# Mutating a nanobody against an anti-sigma factor antagonist

## The starting design

The target was an anti-sigma factor antagonist from Xylanibacillus composti, possibly a single domain of it, and the binder was a nanobody. All structures and binding effects described here were computed, and none was measured. Numbering runs sequentially along each chain.

Target: MKQVKFQVRTEETEQKITIVAEGELDLSTAPKLTEVIGQSVGRTDKLLEMDLGALQYIDSTGLGVMISMLKERDRLNAGVAISNIPPKIKRLFDITGVSRFLGGSRQ

Starting nanobody: QVQLVETGGGLVQAGGSLRLSCAASGNIFGLEVMGWFRQAPGKQRELVAAILLNGVTNYADSVKGRFTISRDNTKGSVYLQMNSLKPEDTAVYYCAAMKLGRLDDDQPYWGRGTQVTVSS

Predicted structure:
Amino acid sequence: MKQVKFQVRTEETEQKITIVAEGELDLSTAPKLTEVIGQSVGRTDKLLEMDLGALQYIDSTGLGVMISMLKERDRLNAGVAISNIPPKIKRLFDITGVSRFLGGSRQ
Amino acid sequence: QVQLVETGGGLVQAGGSLRLSCAASGNIFGLEVMGWFRQAPGKQRELVAAILLNGVTNYADSVKGRFTISRDNTKGSVYLQMNSLKPEDTAVYYCAAMKLGRLDDDQPYWGRGTQVTVSS
């Protein structure tokens, strides 16, 4: 049995803050992501980017956290992007209607 | 396989109300996301409202305050209460659903649609 620990970290440049989410995002792990987002979401001087290239699993709790982040950046008129977006996540953003919040630079 | 069937459409006067229902059947475990889209003649299909299993919602700006989405997780049903209807709400309304979990190449499920016509 492979164990995939959920990990979240940030990387910061002069122009953007990147949140990297890896592993399984669900009810038990979403608080870690929420905390990291809370540290970054108000930084309107930079683009906020979320890298999902290593994400393996998501449920409605995890999706809700991402939707809340996108809505908050839109409320703040601040740039937000998702990089390395898995095709299924792209379809989920389309069906939930939050794709319109994805602006700014893309990777 | 999941099948989605919409009901509740019809003709209504401006200012009136309708309640749409969508019933899911088949292998409905894991339908984490459900929602409503609409398509008017000559226009692209657009989101109306979406609801996650955990209750998080999102609405198109054009319907906020007038429409309410809700779901019954035990039945696999989703509902759209449409109040203060306007002629511009005239469209075919489609139910949609999607499973979450592993990031496989799953596709959304779509219903056949129900017509809503709002007359002045």
């Amino acid at each position: 049995m492979k164990q995939v620990k959920f990990q979240v970290r940030t990387e910061e440049t002069e122009q953007k803050i990147t949140i990297v989410a890896e592993g399984e995002l669900d009810l038990s792990t979403a608080p870690k992501l929420t905390e990291v987002i809370g540290q970054s979401v108000g930084r309107t001087d930079k683009l906020l980017e979320m890298d999902l290239g290593a994400l393996q699993y998501i449920d409605s709790t995890g999706l809700g956290v991402m939707i809340s982040m996108l809505k908050e950046r839109d409320r703040l008129n601040a740039g937000v992007a998702i990089s390395n977006i898995p095709p299924k996540i792209k379809r989920l953003f389309d069906i939930t209607g939050v794709s319109r919040f994805l602006g700014g630079s893309r990777q | 396989q999941v099948q989605l069937v919409e009901t509740g459409g019809g003709l209504v006067q401006a200012g009136g109300s309708l309640r749409l229902s969508c019933a899911a059947s088949g292998n409905i475990f894991g339908l984490e996301v459900m929602g409503w889209f609409r398509q008017a003649p000559g226009k692209q299909r657009e989101l109306v409202a979406a609801i996650l299993l955990n209750g998080v919602t999102n609405y198109a700006d054009s319907v906020k305050g007038r429409f309410t989405i809700s779901r019954d997780n035990t039945k696999g049903s989703v509902y759209l209460q449409m109040n203060s209807l306007k002629p511009e709400d005239t469209a075919v309304y489609y139910c949609a659903a999607m499973k979450l979990g592993r990031l496989d190449d799953d596709q959304p499920y779509w219903g056949r649609g129900t017509q809503v016509t709002v007359s002045s």

The nanobody's CDR3 ran along the target loop from L55 to D59 and against the helix carrying K88, R91, L92 and I95. CDR1 and CDR2 met target S60, L63 and K71. The framework covered target I95 to G97 and formed a salt bridge from its D61 to target R100.

Each variant was compared with the parent sequence, the best design up to that point.

## G101F

Placing phenylalanine at CDR3 position 101 was expected to reduce affinity. The glycine had formed a backbone-to-backbone hydrogen bond with target I58. The variant could not be placed reliably on the target, so its contacts were unknown, though a ring may have crowded this close approach. The parent sequence stayed.

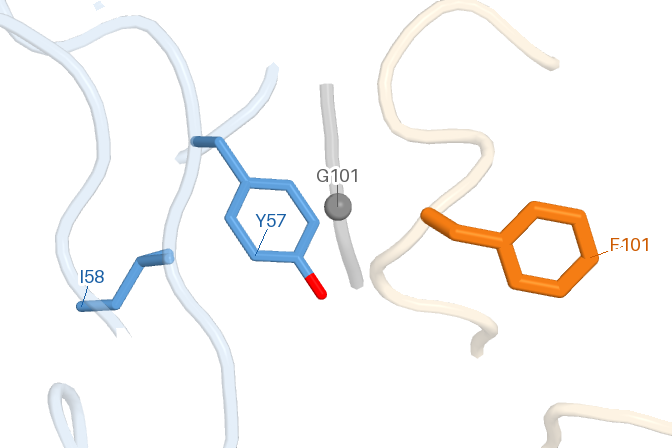
G101F near target Y57 and I58, with the old side chain gray, the new one orange and target residues blue. Here and below, any dashes link polar atoms that lie close in one sampled model; the description keeps to bonds found in a majority of the models.

## G101M and R102Y

Together, these CDR3 mutations were expected to reduce affinity greatly, and they were dropped. In the parent sequence, G101 bonded to target I58, while R102 formed a salt bridge with target E24 and rested on Y57. No dependable binding geometry emerged, and this variant alone could not separate the two effects.

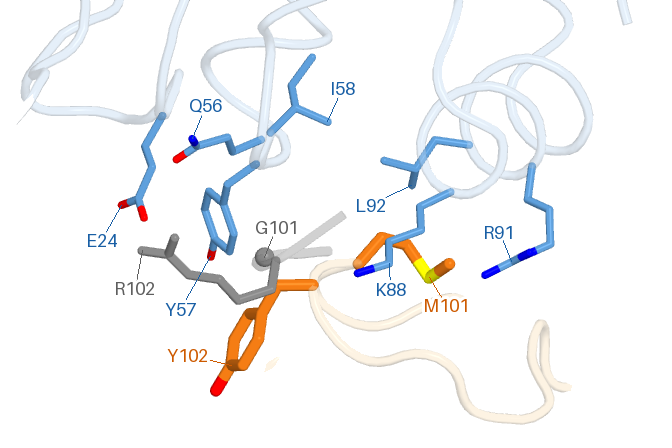
G101M and R102Y with target E24, Y57, I58 and K88.

## R102Y

On its own, R102Y was expected to enhance affinity, and it entered the parent sequence. Tyrosine replaced the salt bridge to target E24 with a hydrogen bond and packing, while keeping the Y57 contact and the backbone bond to K88. A rigid ring with a polar tip apparently suited this site. The result also implicated G101M in the preceding loss.

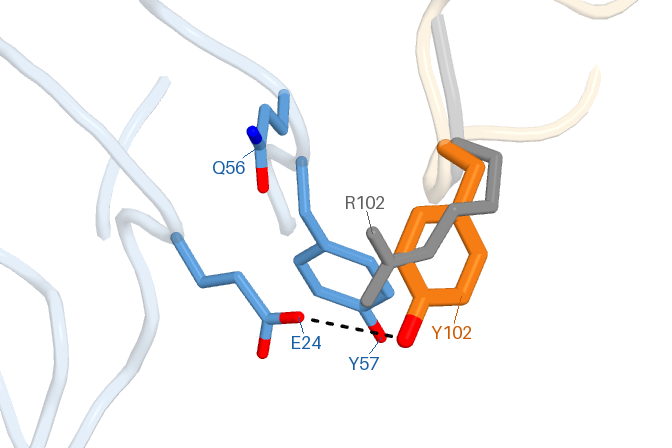
R102Y beside target E24, Q56 and Y57.

## M98Q and G101R

A large reduction in affinity was predicted for this CDR3 pair, which was discarded. M98 had lain against target K88, R91 and L92, whereas the more polar glutamine kept only L92. Arginine at 101 lost the backbone bond to target I58 and merely grazed Y57. Either change could have been costly.

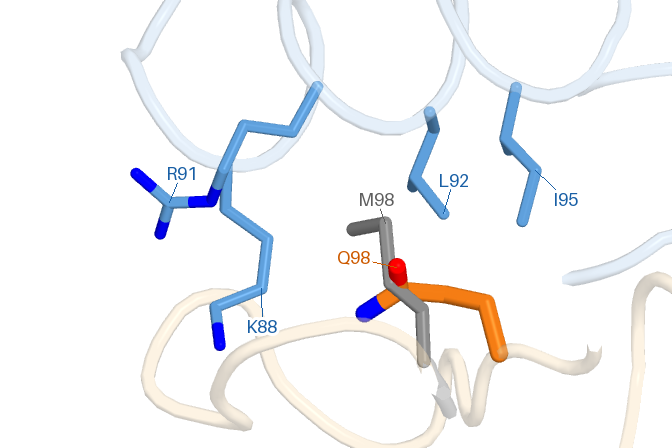
M98Q near target K88, R91, L92 and I95.

## A96V and L100T

These CDR3 mutations were expected to enhance affinity, and both were carried forward. A96 had no stable target contact in the parent sequence, but the larger valine reached target I95, a natural hydrophobic partner. Threonine at 100 kept leucine's contacts with target D59 and L92 and gave up S60, to which binder E32 now hydrogen-bonded. Neither mutation could be credited alone.

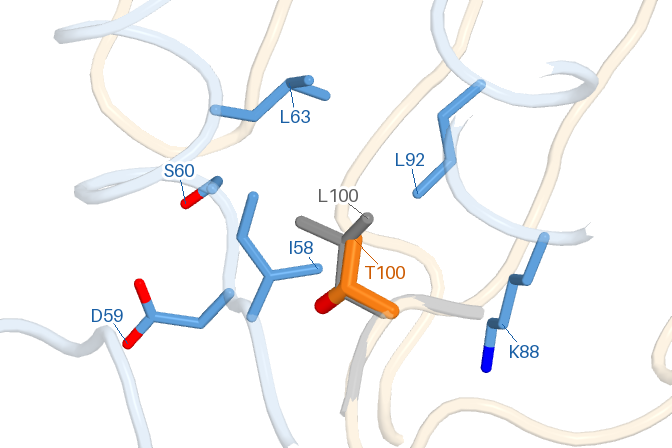
L100T among target I58, D59, S60, L63, K88 and L92.

## Y102D

Aspartate at CDR3 position 102 was expected to reduce affinity, so tyrosine stayed. The backbone bond to target K88 survived, but the contacts with E24 and Y57 vanished. Aspartate was probably too short to replace the ring, and its negative charge was a poor match for a nearby glutamate.

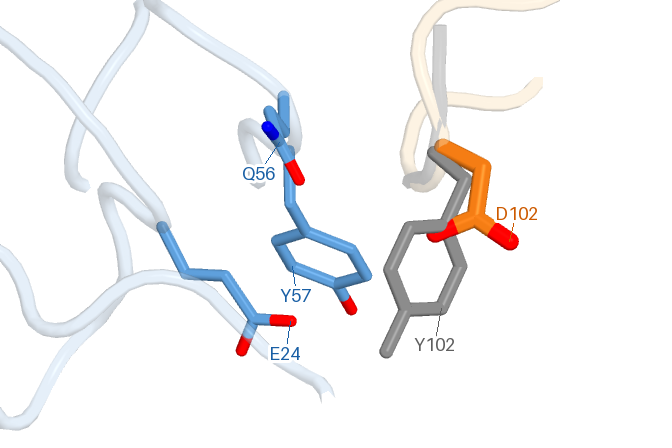
Y102D beside target E24, Q56 and Y57.

## P108R

The prediction for P108R, late in CDR3, was reduced affinity. Like proline, arginine touched target I95, but it also brought positive charge against target R91. Repulsion was a plausible cause, and binder E32 lost its hydrogen bonds to target S60 as well. Proline was retained.

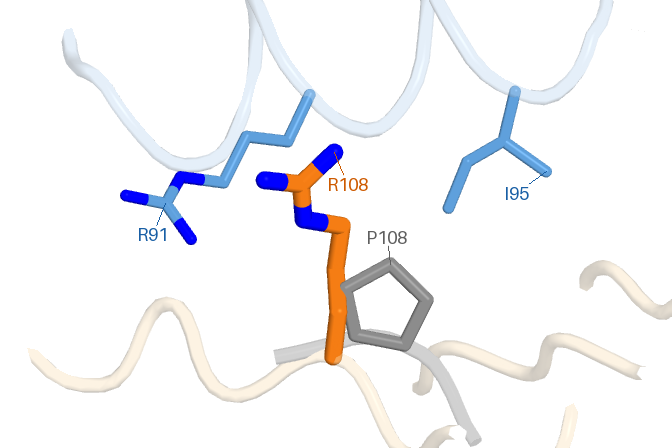
P108R next to target R91 and I95.

## E32R

Reversing this CDR1 charge was expected to leave affinity about unchanged. Glutamate had hydrogen-bonded to target S60 while sitting near the like charge of D59, and arginine only brushed S60. Relief of repulsion may have offset the lost bonds. The parent sequence kept E32.

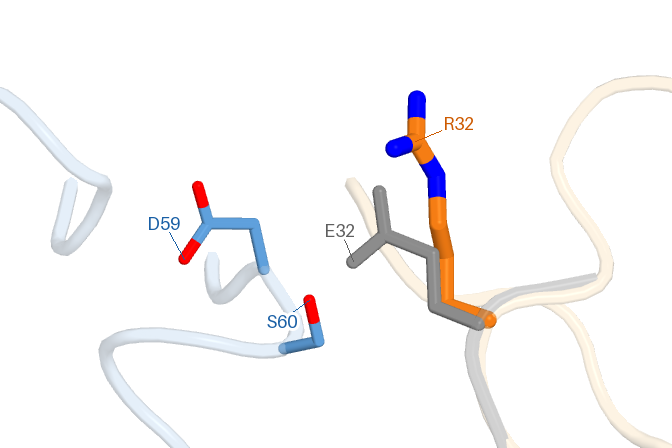
E32R near target D59 and S60.

## E32N and G101I

This pairing of CDR1 and CDR3 mutations was expected to reduce affinity sharply and was set aside. Asparagine still touched target S60, but without glutamate's hydrogen bonds. Isoleucine packed against target K88, I89 and L92, yet lost the backbone bond to I58. The added packing apparently did not compensate, though each mutation's share was unresolved.

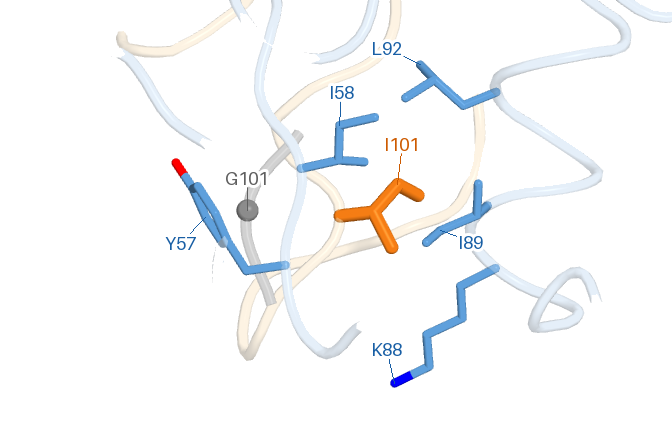
G101I among target Y57, I58, K88, I89 and L92.

## V56F and L103V

Affinity was expected to fall with V56F in CDR2 and L103V in CDR3, and neither was kept. Valine at 56 had scarcely reached target G64, whereas phenylalanine lay against I67 and K71. Valine at 103 preserved most of leucine's contacts, including the backbone bond to target Q56, and exchanged K88 for Y57. These local contacts did not readily explain the loss.

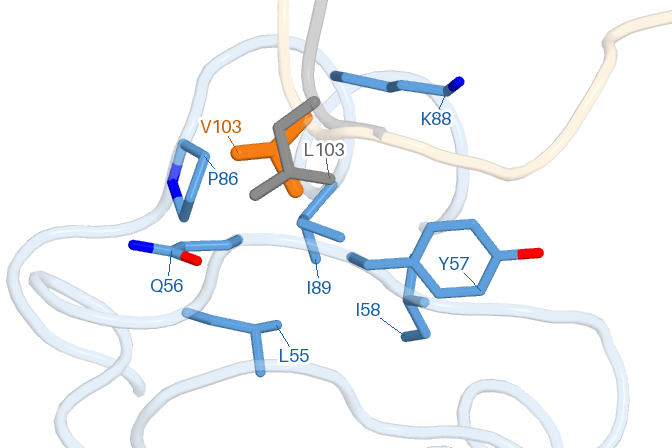
L103V with target L55, Q56, Y57, P86, K88 and I89.

## G101F in the updated parent sequence

Alongside V96, T100 and Y102, G101F was expected to reduce affinity greatly and was rejected. Phenylalanine made only glancing contact with target Y57, I58 and K88, and the backbone bond to I58 disappeared. Glycine needs little room and adopts backbone angles that other residues resist, and either property could have mattered.

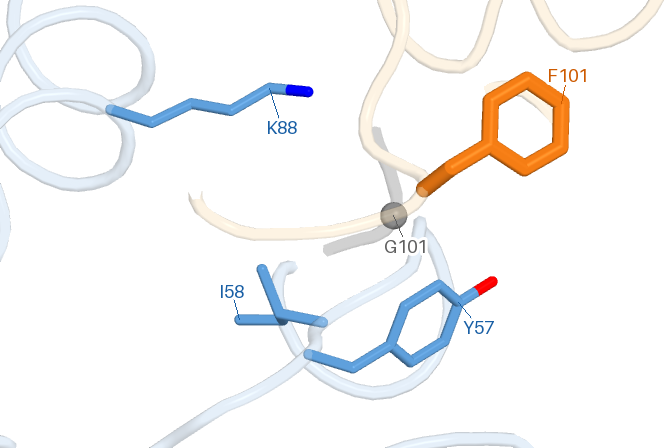
G101F near target Y57, I58 and K88.

## L52Y

For L52Y in CDR2, the expected reduction in affinity was large. Leucine had made a hydrophobic contact with target L63, and the variant yielded no trustworthy placement. Tyrosine may have been too bulky or polar for this helical surface, so leucine remained.

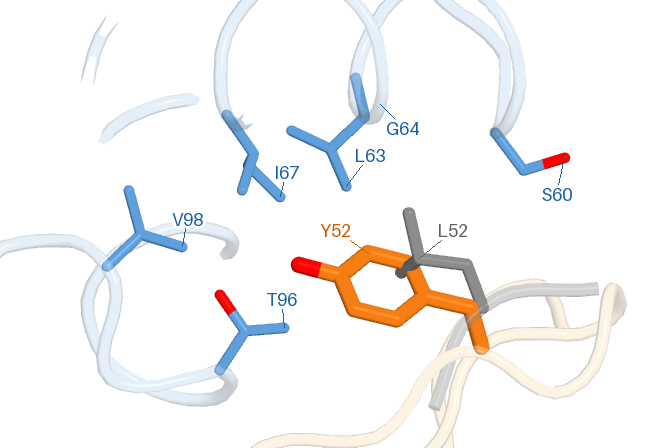
L52Y near target S60, L63, G64, I67, T96 and V98.

## L53Y and K99D

Combining L53Y in CDR2 with K99D in CDR3 was expected to reduce affinity. Both leucine and tyrosine at 53 only skimmed target S60. K99 had been at the fringe of target K88 and L92, while aspartate formed a salt bridge with K88. That attractive pairing did not ensure an overall gain, and both mutations were dropped.

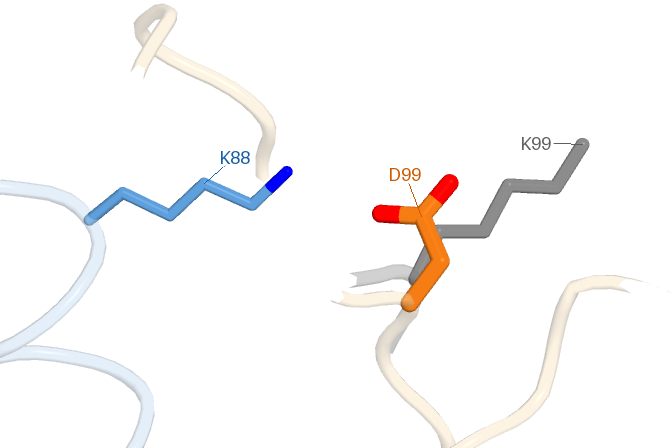
K99D beside target K88.

## K99R

Arginine at CDR3 position 99 was expected to enhance affinity and joined the parent sequence. Like lysine, it hardly touched target K88 and L92. Elsewhere, binder K64 was no longer close to the like charge of target R100, but binder Y59 lost its backbone bond to that residue and binder T100 left target L92. The contacts gave no clear reason for the gain.

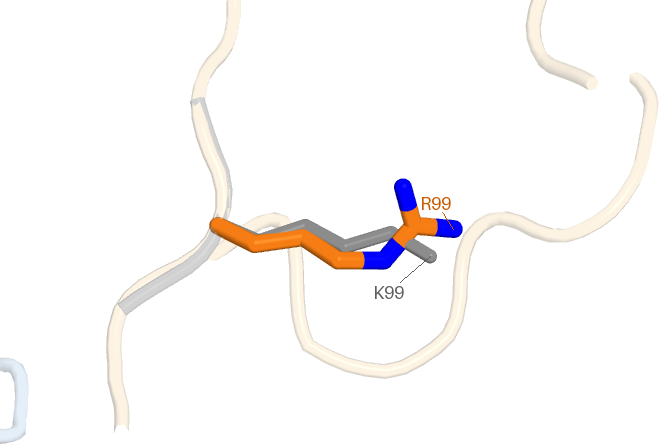
K99R, with no target residue close enough to be drawn.

## T100L

Restoring leucine at CDR3 position 100 was expected to make little difference to affinity, and threonine stayed. Threonine had touched only target D59, while leucine also reached I58, S60, L63 and L92. Broader packing thus brought no evident benefit. This hinted that A96V had driven the earlier joint gain, although the background had since changed.

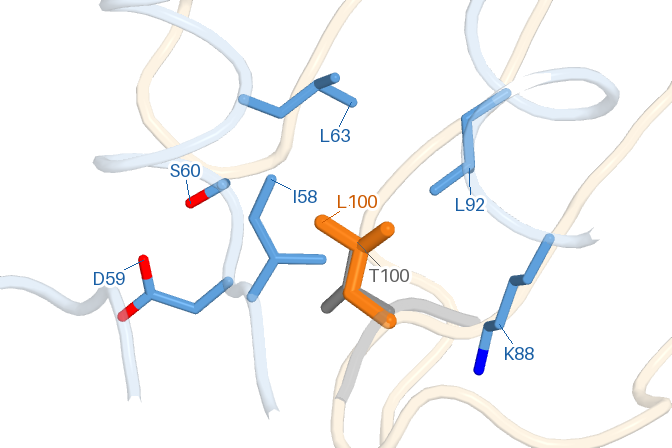
T100L among target I58, D59, S60, L63, K88 and L92.

## T57A

A steep drop in affinity was predicted for T57A in CDR2. Threonine's backbone had hydrogen-bonded to target K71, and alanine held no lasting contact. Because alanine has the same backbone groups, the branched side chain may have helped position this segment. Threonine was kept.

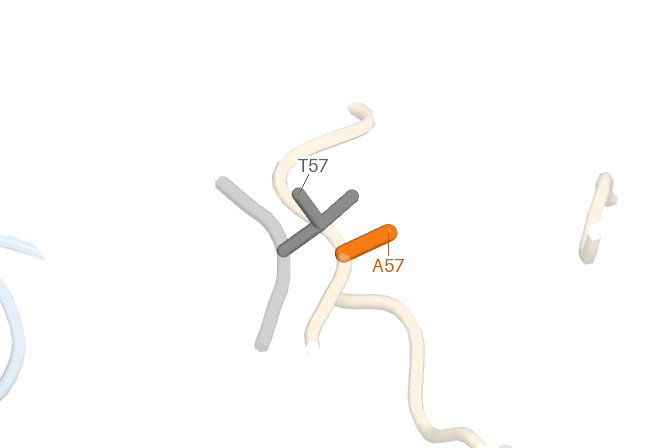
T57A, with no target residue close enough to be drawn.

## G101Q

Glutamine at CDR3 position 101 was expected to reduce affinity substantially and was not adopted. Its backbone bonded to target K88 instead of I58, and nearby binder L103 lost contact with target L55. With polar, charged and hydrophobic replacements all appearing in poorer variants, the likely problem was having a side chain here at all.

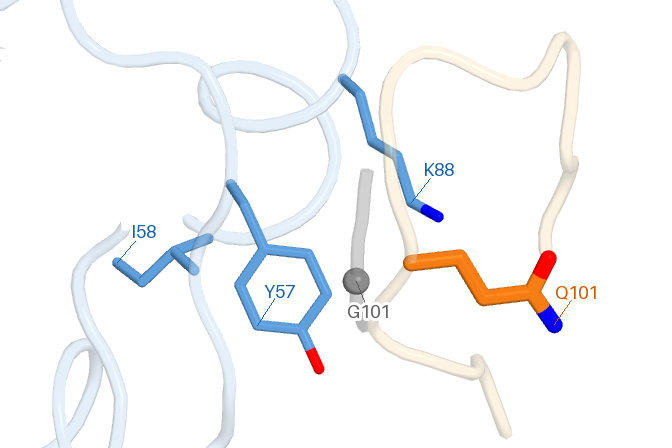
G101Q near target Y57, I58 and K88.

## R99L and D104Y

These CDR3 mutations were expected to reduce affinity markedly, leaving the parent sequence unchanged. Position 99 remained marginal to target K88 and L92. D104 had formed a salt bridge with target K88 and a backbone bond to R91, whereas tyrosine made no persistent contact, and binder D106 took over the salt bridge. Losing D104 was a plausible cause, but position 99 had also mattered despite little contact.

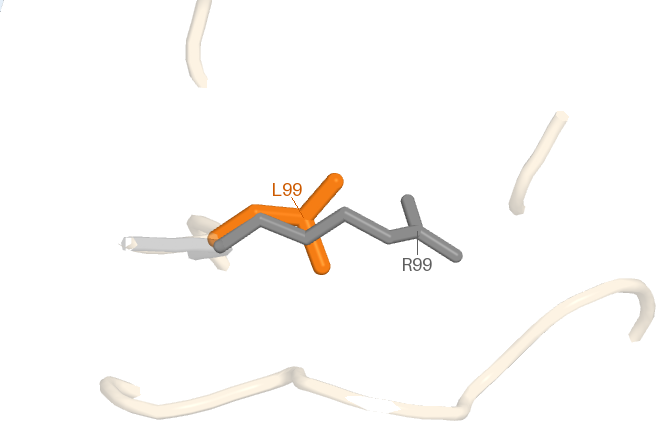
R99L, with no target residue close enough to be drawn.

## The final design

The best design carried A96V, K99R, L100T and R102Y, all in CDR3. Its interface was modelled with confidence, and its predicted affinity was far higher than that of the starting design.

Final nanobody: QVQLVETGGGLVQAGGSLRLSCAASGNIFGLEVMGWFRQAPGKQRELVAAILLNGVTNYADSVKGRFTISRDNTKGSVYLQMNSLKPEDTAVYYCVAMRTGYLDDDQPYWGRGTQVTVSS

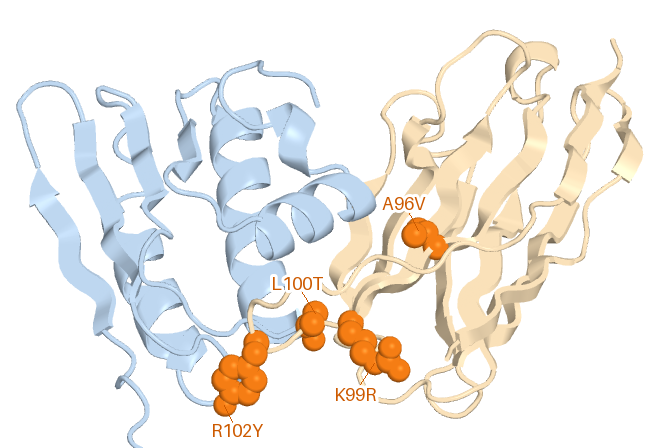
The final complex, with the target pale blue, the binder pale orange and the mutated side chains as orange spheres.

## What this target wants from a binder

The predictions favored a CDR3 lying closely along the target loop, with binder G101 and L103 forming backbone bonds to target I58 and Q56. Glycine at 101 was the clearest preference. Between them, tyrosine suited target E24 and Y57 better than arginine or aspartate did.

Around target L92 and I95, the favored design presented hydrophobic side chains, including binder V33, F37, V96, M98 and P108. It paired binder D104 with target K88 and binder D61 with target R100, although those charges were not tested individually. In CDR2, the predictions favored leucine at 52 against target L63 and threonine at 57 near target K71. Arginine was preferred at binder position 99 for unclear reasons, while positions 32 and 100 each tolerated an alternative.

The models argued against any replacement tried at binder position 101, tyrosine at 52, alanine at 57, an acid facing target E24, and added positive charge beside target R91. Extra packing or a new salt bridge did not by itself ensure higher predicted affinity.